Point mutations in a minibinder against a Salinibacter CheY-like chemotaxis protein

The target was a CheY-like chemotaxis protein from Salinibacter: MSSENRPTVLFVDDNQEARFLLEKMLEGTCEVVSAGSAEEALEVLSKRFGGEPPDLFLLDIRLPGSRSGAELLHLLQDFGLAEEVPAVALTTYAGPGDREGLLEEGFDEYVSKPFSREELIGALRRALRPADACRAGLQ

The starting minibinder had 81 residues: SKSLSKEEQEEFLKRIYKFAKKKGVDITEEYKEILKNIRKGNFDKAKEILKKLVEKYGEGSLVDLLRNLVYAIEYYMAEQQ

A model of the two together, with the target as the first chain:
Amino acid sequence: MSSENRPTVLFVDDNQEARFLLEKMLEGTCEVVSAGSAEEALEVLSKRFGGEPPDLFLLDIRLPGSRSGAELLHLLQDFGLAEEVPAVALTTYAGPGDREGLLEEGFDEYVSKPFSREELIGALRRALRPADACRAGLQ
Amino acid sequence: SKSLSKEEQEEFLKRIYKFAKKKGVDITEEYKEILKNIRKGNFDKAKEILKKLVEKYGEGSLVDLLRNLVYAIEYYMAEQQ
């Protein structure tokens, strides 16, 4: 099975170098499609994923512009663009209240910066639907 | 393997250096020394220099990237045991 067999992750983070790192960490496990802002993420969903949503959202909470990662998640849910798509938050500060707040916002998992490949993979395994985790080799 | 290769560590370091320059932070001498040590396999020394930069700049996007490179090197070293 080719790239069609791997689950697709939409990664939203304004930092180009963070996107490079994430793509390298997930090489061979997931297909990573990246966006640098909430606005670009919506464009990517429209153009790249028309009719076939990603298998997971990985959203940096701290995004520049008008919307945070949490606000982006809510927007995606409101427009029906996140139907049954698990969401993972990427955050620099995740104290107990912050973590619970993110989960209350609708995120299924979170990853704190800095993260190892093992920490990233673990969060994805926990968030992905079983069939998608199997396609990634994460069972 | 699951770790970033030496070549991938070098590429990530180069990206961090360019990012620092865009933010007006000059880490040219540290960059050269870290790169030299990664190339030679002196990973403890490369980490030492990176950790000093982390301490110097404290918080922010640059520090996040530096810490991730430290993690990548540590993971690579663990796989070499």
């Amino acid at each position: 099975m080719s790239s069609e067999n791997r689950p697709t992750v939409l990664f939203v983070d304004d930092n180009q170098e963070a996107r490079f790192l994430l793509e390298k960490m997930l090489e061979g496990t997931c297909e990573v499609v990246s966006a640098g802002s909430a606005e670009e993420a919506l464009e990517v969903l429209s153009k790249r994923f028309g009719g076939e949503p990603p298998d997971l959202f990985l959203l940096d909470i701290r995004l520049p512009g008008s919307r945070s990662g949490a606000e982006l998640l809510h927007l995606l849910q409101d427009f029906g663009l996140a139907e049954e798509v698990p969401a993972v938050a990427l955050t620099t500060y995740a104290g107990p209240g912050d973590r619970e707040g993110l989960l209350e916002e609708g995120f299924d998992e979170y990853v704190s910066k800095p993260f190892s490949r093992e920490e990233l993979i673990g969060a994805l395994r926990r968030a992905l639907r079983p069939a998608d985790a199997c396609r990634a080799g994460l069972q | 393997s699951k770790s970033l290769s030496k070549e991938e560590q070098e590429e990530f370091l180069k990206r961090i250096y360019k990012f620092a320059k865009k933010k007006g932070v000059d880490i040219t001498e540290e960059y050269k020394e870290i790169l030299k040590n990664i190339r030679k396999g002196n990973f403890d020394k490369a980490k030492e220099i990176l950790k000093k930069l982390v301490e110097k700049y404290g918080e922010g996007s640059l520090v996040d990237l530096l810490r991730n490179l430290v993690y990548a090197i540590e993971y690579y070293m663990a796989e070499q045991q």

All structures and binding effects described here were predicted by computation, and none was measured at the bench.

1. L4T ranked worse than the starting design, which remained the parent sequence. L4, in a binder loop, only grazed target L21, K24 and R117. Threonine is shorter and more polar, so it may have lost even that contact, but the mutant could not be placed reliably on the target.

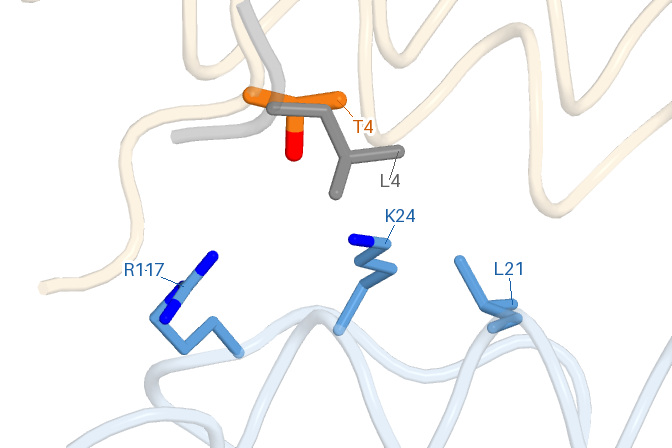
L4T overlaid on the parent pose, with the old side chain in gray, the new one in orange and target L21, K24 and R117 in blue. Throughout, dashed lines are the polar contacts of just the one model drawn; some don't hold up in repeat predictions, and the text doesn't count them.

2. K2Y was predicted to diminish binding. K2, also in the binder's N-terminal loop, made a backbone hydrogen bond to target R117. Tyrosine could in principle keep such a bond, and with its placement uncertain, the contacts did not explain the loss.

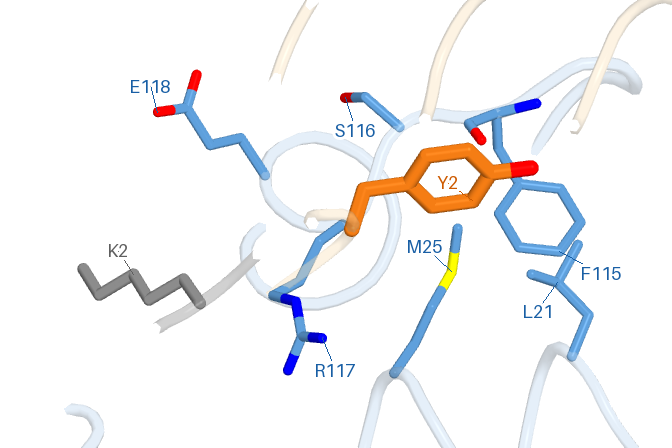
K2Y superimposed on the parent pose, beside target L21, M25 and F115 through E118.

3. Computed binding went down with L4F. The mutation kept the loop hydrophobic near target L21, K24 and R117, but gave no dependable bound structure. Since threonine also lost out, leucine's size and shape may have mattered more than hydrophobicity alone.

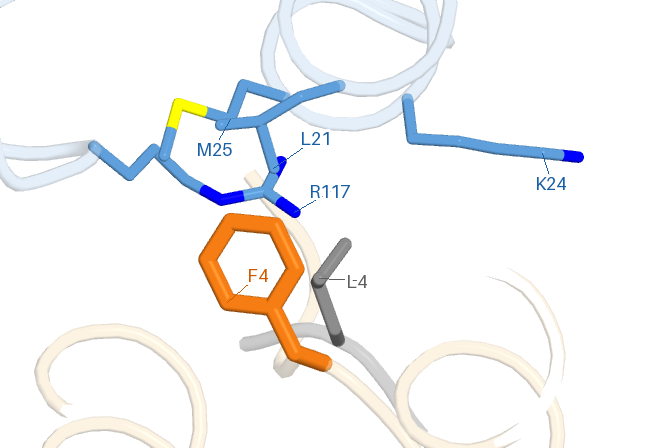
L4F laid onto the parent pose, with target L21, K24, M25 and R117.

4. N68Y was expected to reduce affinity. N68, on binder helix 4, rested against target L21 and P114 and hydrogen-bonded to the backbone of target F115. The new geometry was unresolved, but a bulky ring would probably struggle to reproduce a bond made by a short amide.

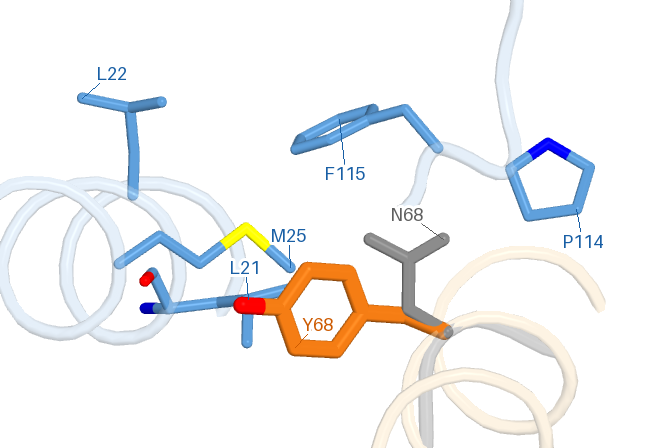
N68Y overlaid on the parent pose, among target L21, L22, M25, P114 and F115.

5. The K2P mutant was expected to be a weaker binder. Proline restricts the backbone and lacks an amide hydrogen, which could have disturbed the loop's bond to target R117. No convincing pose emerged, however, and the tyrosine result suggested that losing lysine might itself be costly.

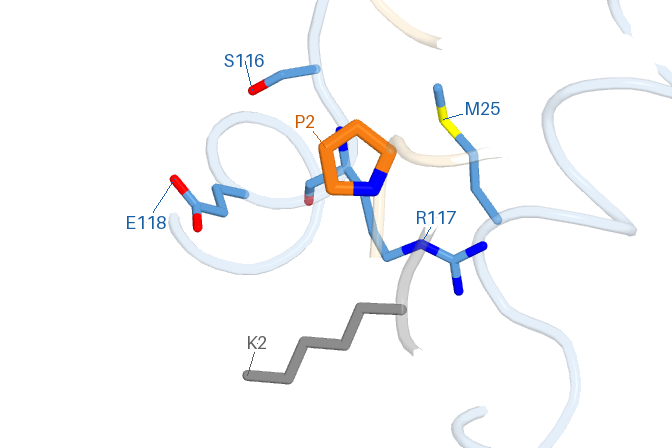
K2P set on the parent pose, near target M25, S116, R117 and E118.

6. F19I ranked worse than the parent sequence. F19, on binder helix 1, lay against target N15 and E17. Isoleucine's contacts could not be established, but it plausibly lacked the reach and flat face that let a ring cover these polar side chains.

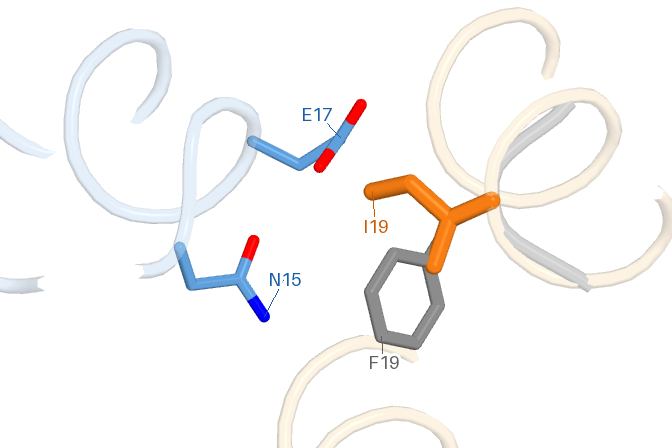
F19I superimposed on the parent pose, with target N15 and E17.

7. With L65Y, computed binding fell. L65 met the same target pair, N15 and E17, from binder helix 4. Tyrosine may have fitted poorly in the space that leucine occupied, although there was no trustworthy complex to check.

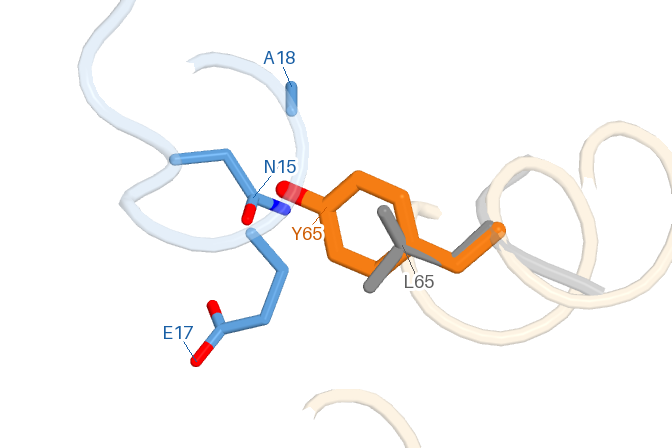
L65Y laid onto the parent pose, beside target N15, E17 and A18.

8. K2I was expected to reduce affinity. Its binding mode was unclear, and so was the fate of the backbone bond to target R117. Aromatic, cyclic and branched replacements had now all fared worse, hinting that lysine's charge or flexibility helped this loop.

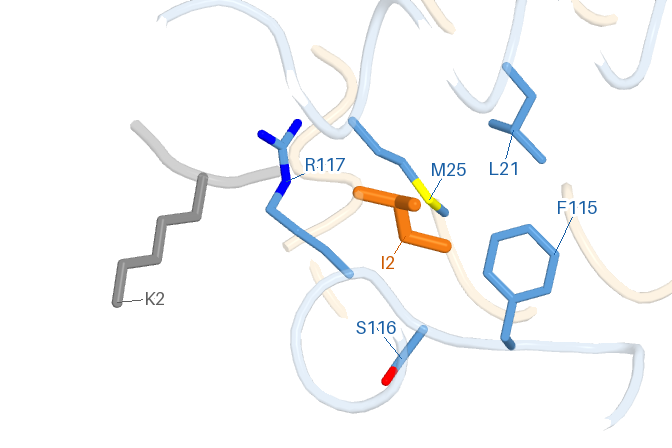
K2I overlaid on the parent pose, with target L21, M25, F115, S116 and R117.

9. L65M was predicted to diminish binding. Methionine is close to leucine in size, yet it gave no reliable arrangement against target N15 and E17. Taken with tyrosine, this suggested a preference for leucine's compact, branched shape.

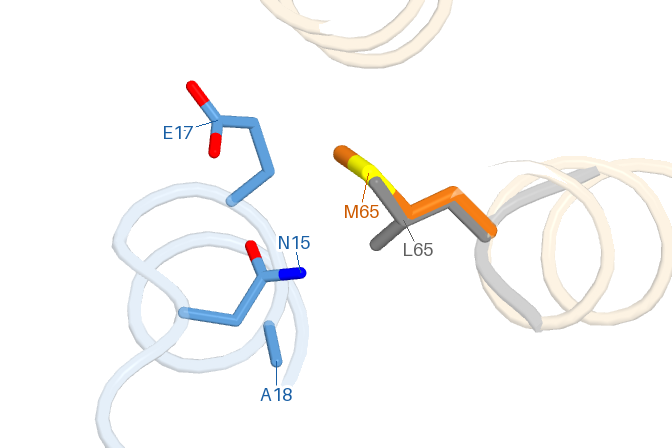
L65M set on the parent pose, near target N15, E17 and A18.

10. N68V ranked worse. Valine might suit target L21 and P114, but its side chain cannot hydrogen-bond to the target F115 backbone. Although the pose was uncertain, losing that bond would account for both this result and N68Y.

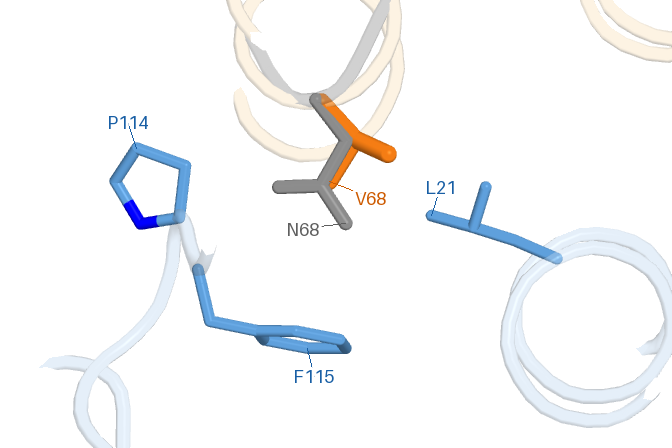
N68V superimposed on the parent pose, with target L21, P114 and F115.

11. Y71G was expected to give a weaker binder, so the parent sequence was still the starting design. Y71, on binder helix 4, leaned on target P114, F115, S116 and E119. Glycine has no side chain to pack and tends to loosen helices; either could have hurt, but the modelled complex was too uncertain to say which.

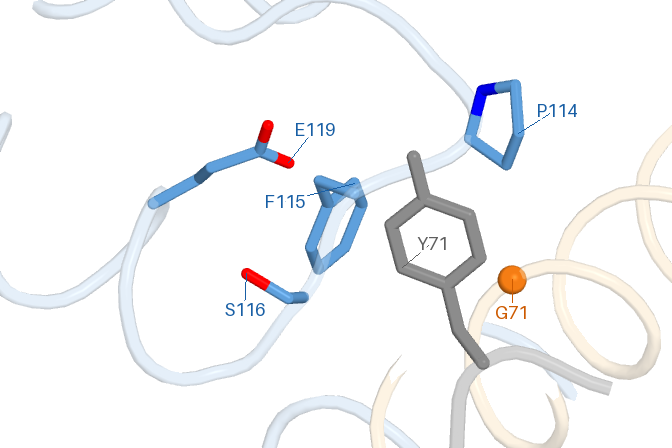
Y71G with target P114, F115, S116 and E119.

12. Y75E was predicted to boost binding and joined the parent sequence. On binder helix 4, Y75 had hydrogen-bonded to target E118, whereas E75 lay against target R117 and hydrogen-bonded to its backbone. R117 sits at the start of a helix, where exposed backbone NH groups suit a carboxylate, which may explain the gain. Elsewhere, binder L4 settled against target K24, while binder L65 lost contact with target N15.

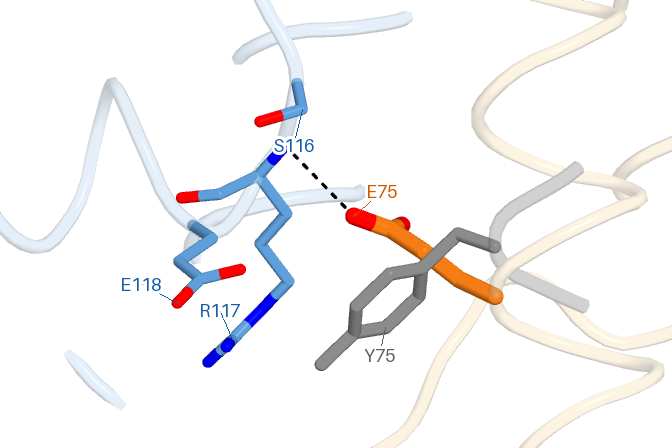
Y75E with target S116, R117 and E118.

13. R15M ranked far worse than the new parent sequence. R15, on binder helix 1, had rested against target E17 and F20. Methionine, which could not be positioned with confidence, keeps much of the length but lacks the positive charge that probably suited an acid and an aromatic ring.

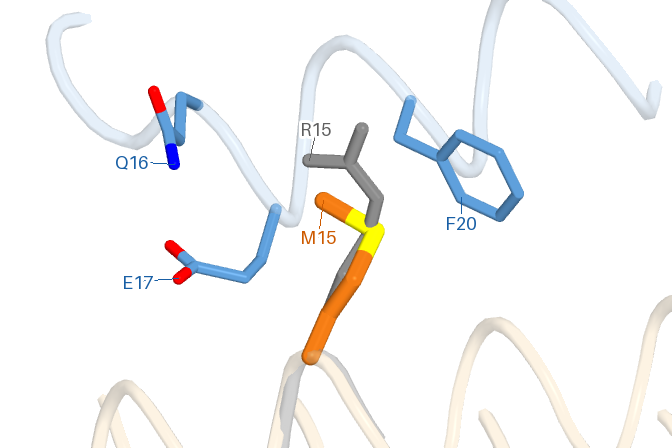
R15M beside target Q16, E17 and F20.

14. Computed binding dropped sharply with R15P. No credible bound arrangement was found. Proline presumably gave up arginine's contacts with target E17 and F20, and it may also have distorted helix 1, which carried the binder's interface residues F12 and F19.

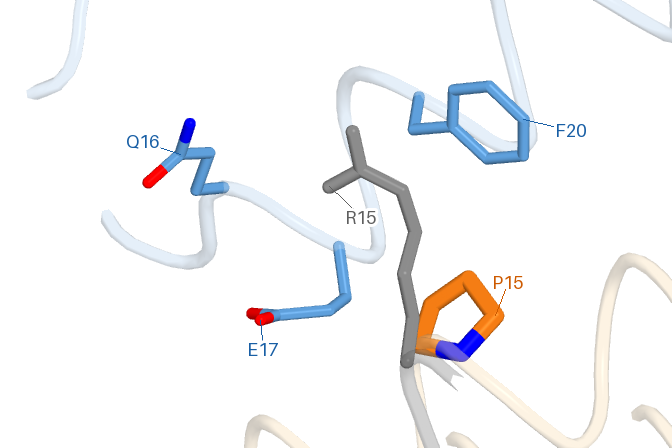
R15P near target Q16, E17 and F20.

15. R15E was expected to reduce affinity, though less severely than methionine or proline. An acid near target E17 could be repelled, but the mutant's contacts were undetermined. All three results pointed to a preference for arginine, while leaving unexplained why charge reversal cost the least.

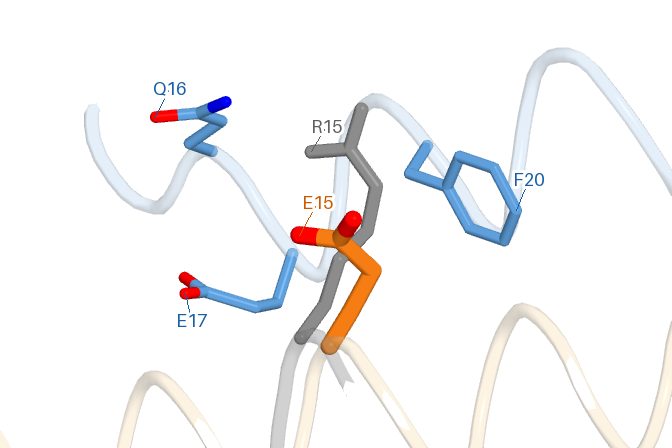
R15E with target Q16, E17 and F20.

16. E8D was expected to enhance affinity and was carried forward alongside Y75E. In the parent sequence, E8 on binder helix 1 formed a salt bridge with target K24 while sitting near the like charge of target E27. D8 kept both features and also packed against K24, so the shorter acid seemed to offer a snugger fit.

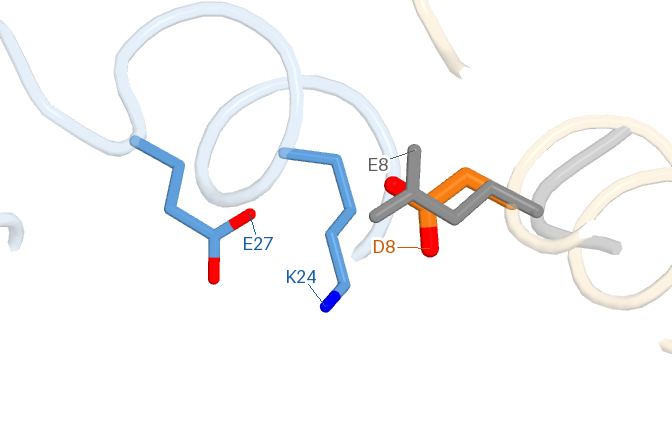
E8D with target K24 and E27.

17. The Y71V mutant was expected to be a much stronger binder and became the parent sequence. On binder helix 4, valine touched target P114, F115 and S116 just as tyrosine had. The only new feature was a potentially unfavorable approach of binder E75 to target E118, so the contacts did not explain the large gain. Given the earlier loss with glycine, one reading is that this target loop needed something to pack against and accommodated a compact side chain more easily than a ring.

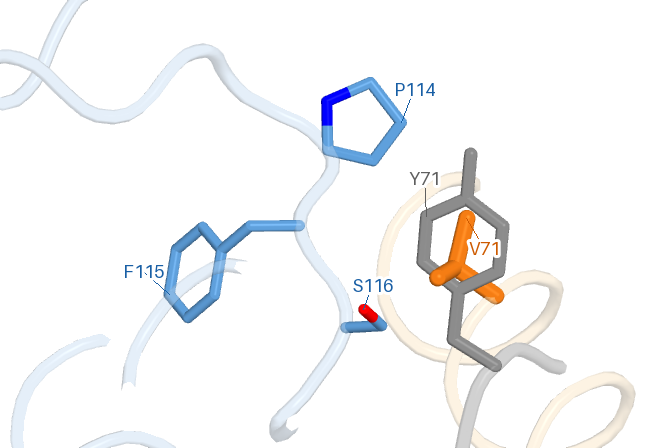
Y71V against target P114, F115 and S116.

The best design was E8D+Y71V+Y75E, which ranked far better than the start and had a confidently predicted interface: SKSLSKEDQEEFLKRIYKFAKKKGVDITEEYKEILKNIRKGNFDKAKEILKKLVEKYGEGSLVDLLRNLVVAIEEYMAEQQ

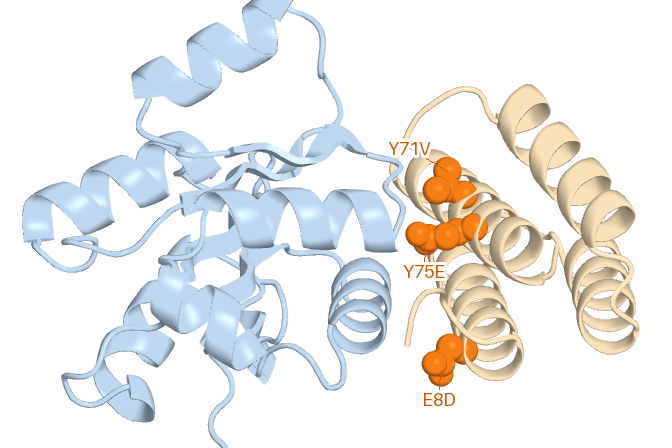
The final complex, with the target in pale blue, the binder in pale orange and the E8D+Y71V+Y75E side chains as orange spheres.

On binder helix 4, the predictions favored compact packing and hydrogen bonds to the target backbone. That meant valine at 71 against the target's P114 to S116 loop, asparagine at 68 bonding to target F115, and glutamate at 75, which in the final model bonded to the backbone of both target R117 and E118. Leucine was preferred at 65, where it again touched target N15 as well as E17.

On binder helix 1, they favored a short acid at 8 for target K24, arginine at 15 against target F20, and phenylalanine at 19 against target E17. In the binder's N-terminal loop, K2 and L4 outranked every replacement tried. Binder E11 and F12 also touched target F20, with F12 reaching target E17 and L21 too, and binder R67 touched target P114, but these positions were never varied.

The changes to avoid in the binder, by these predictions, were above all replacing R15, followed by removing the amide at 68, stripping 71 down to glycine, and assuming that one hydrophobic side chain could stand in for another at 4, 19 or 65.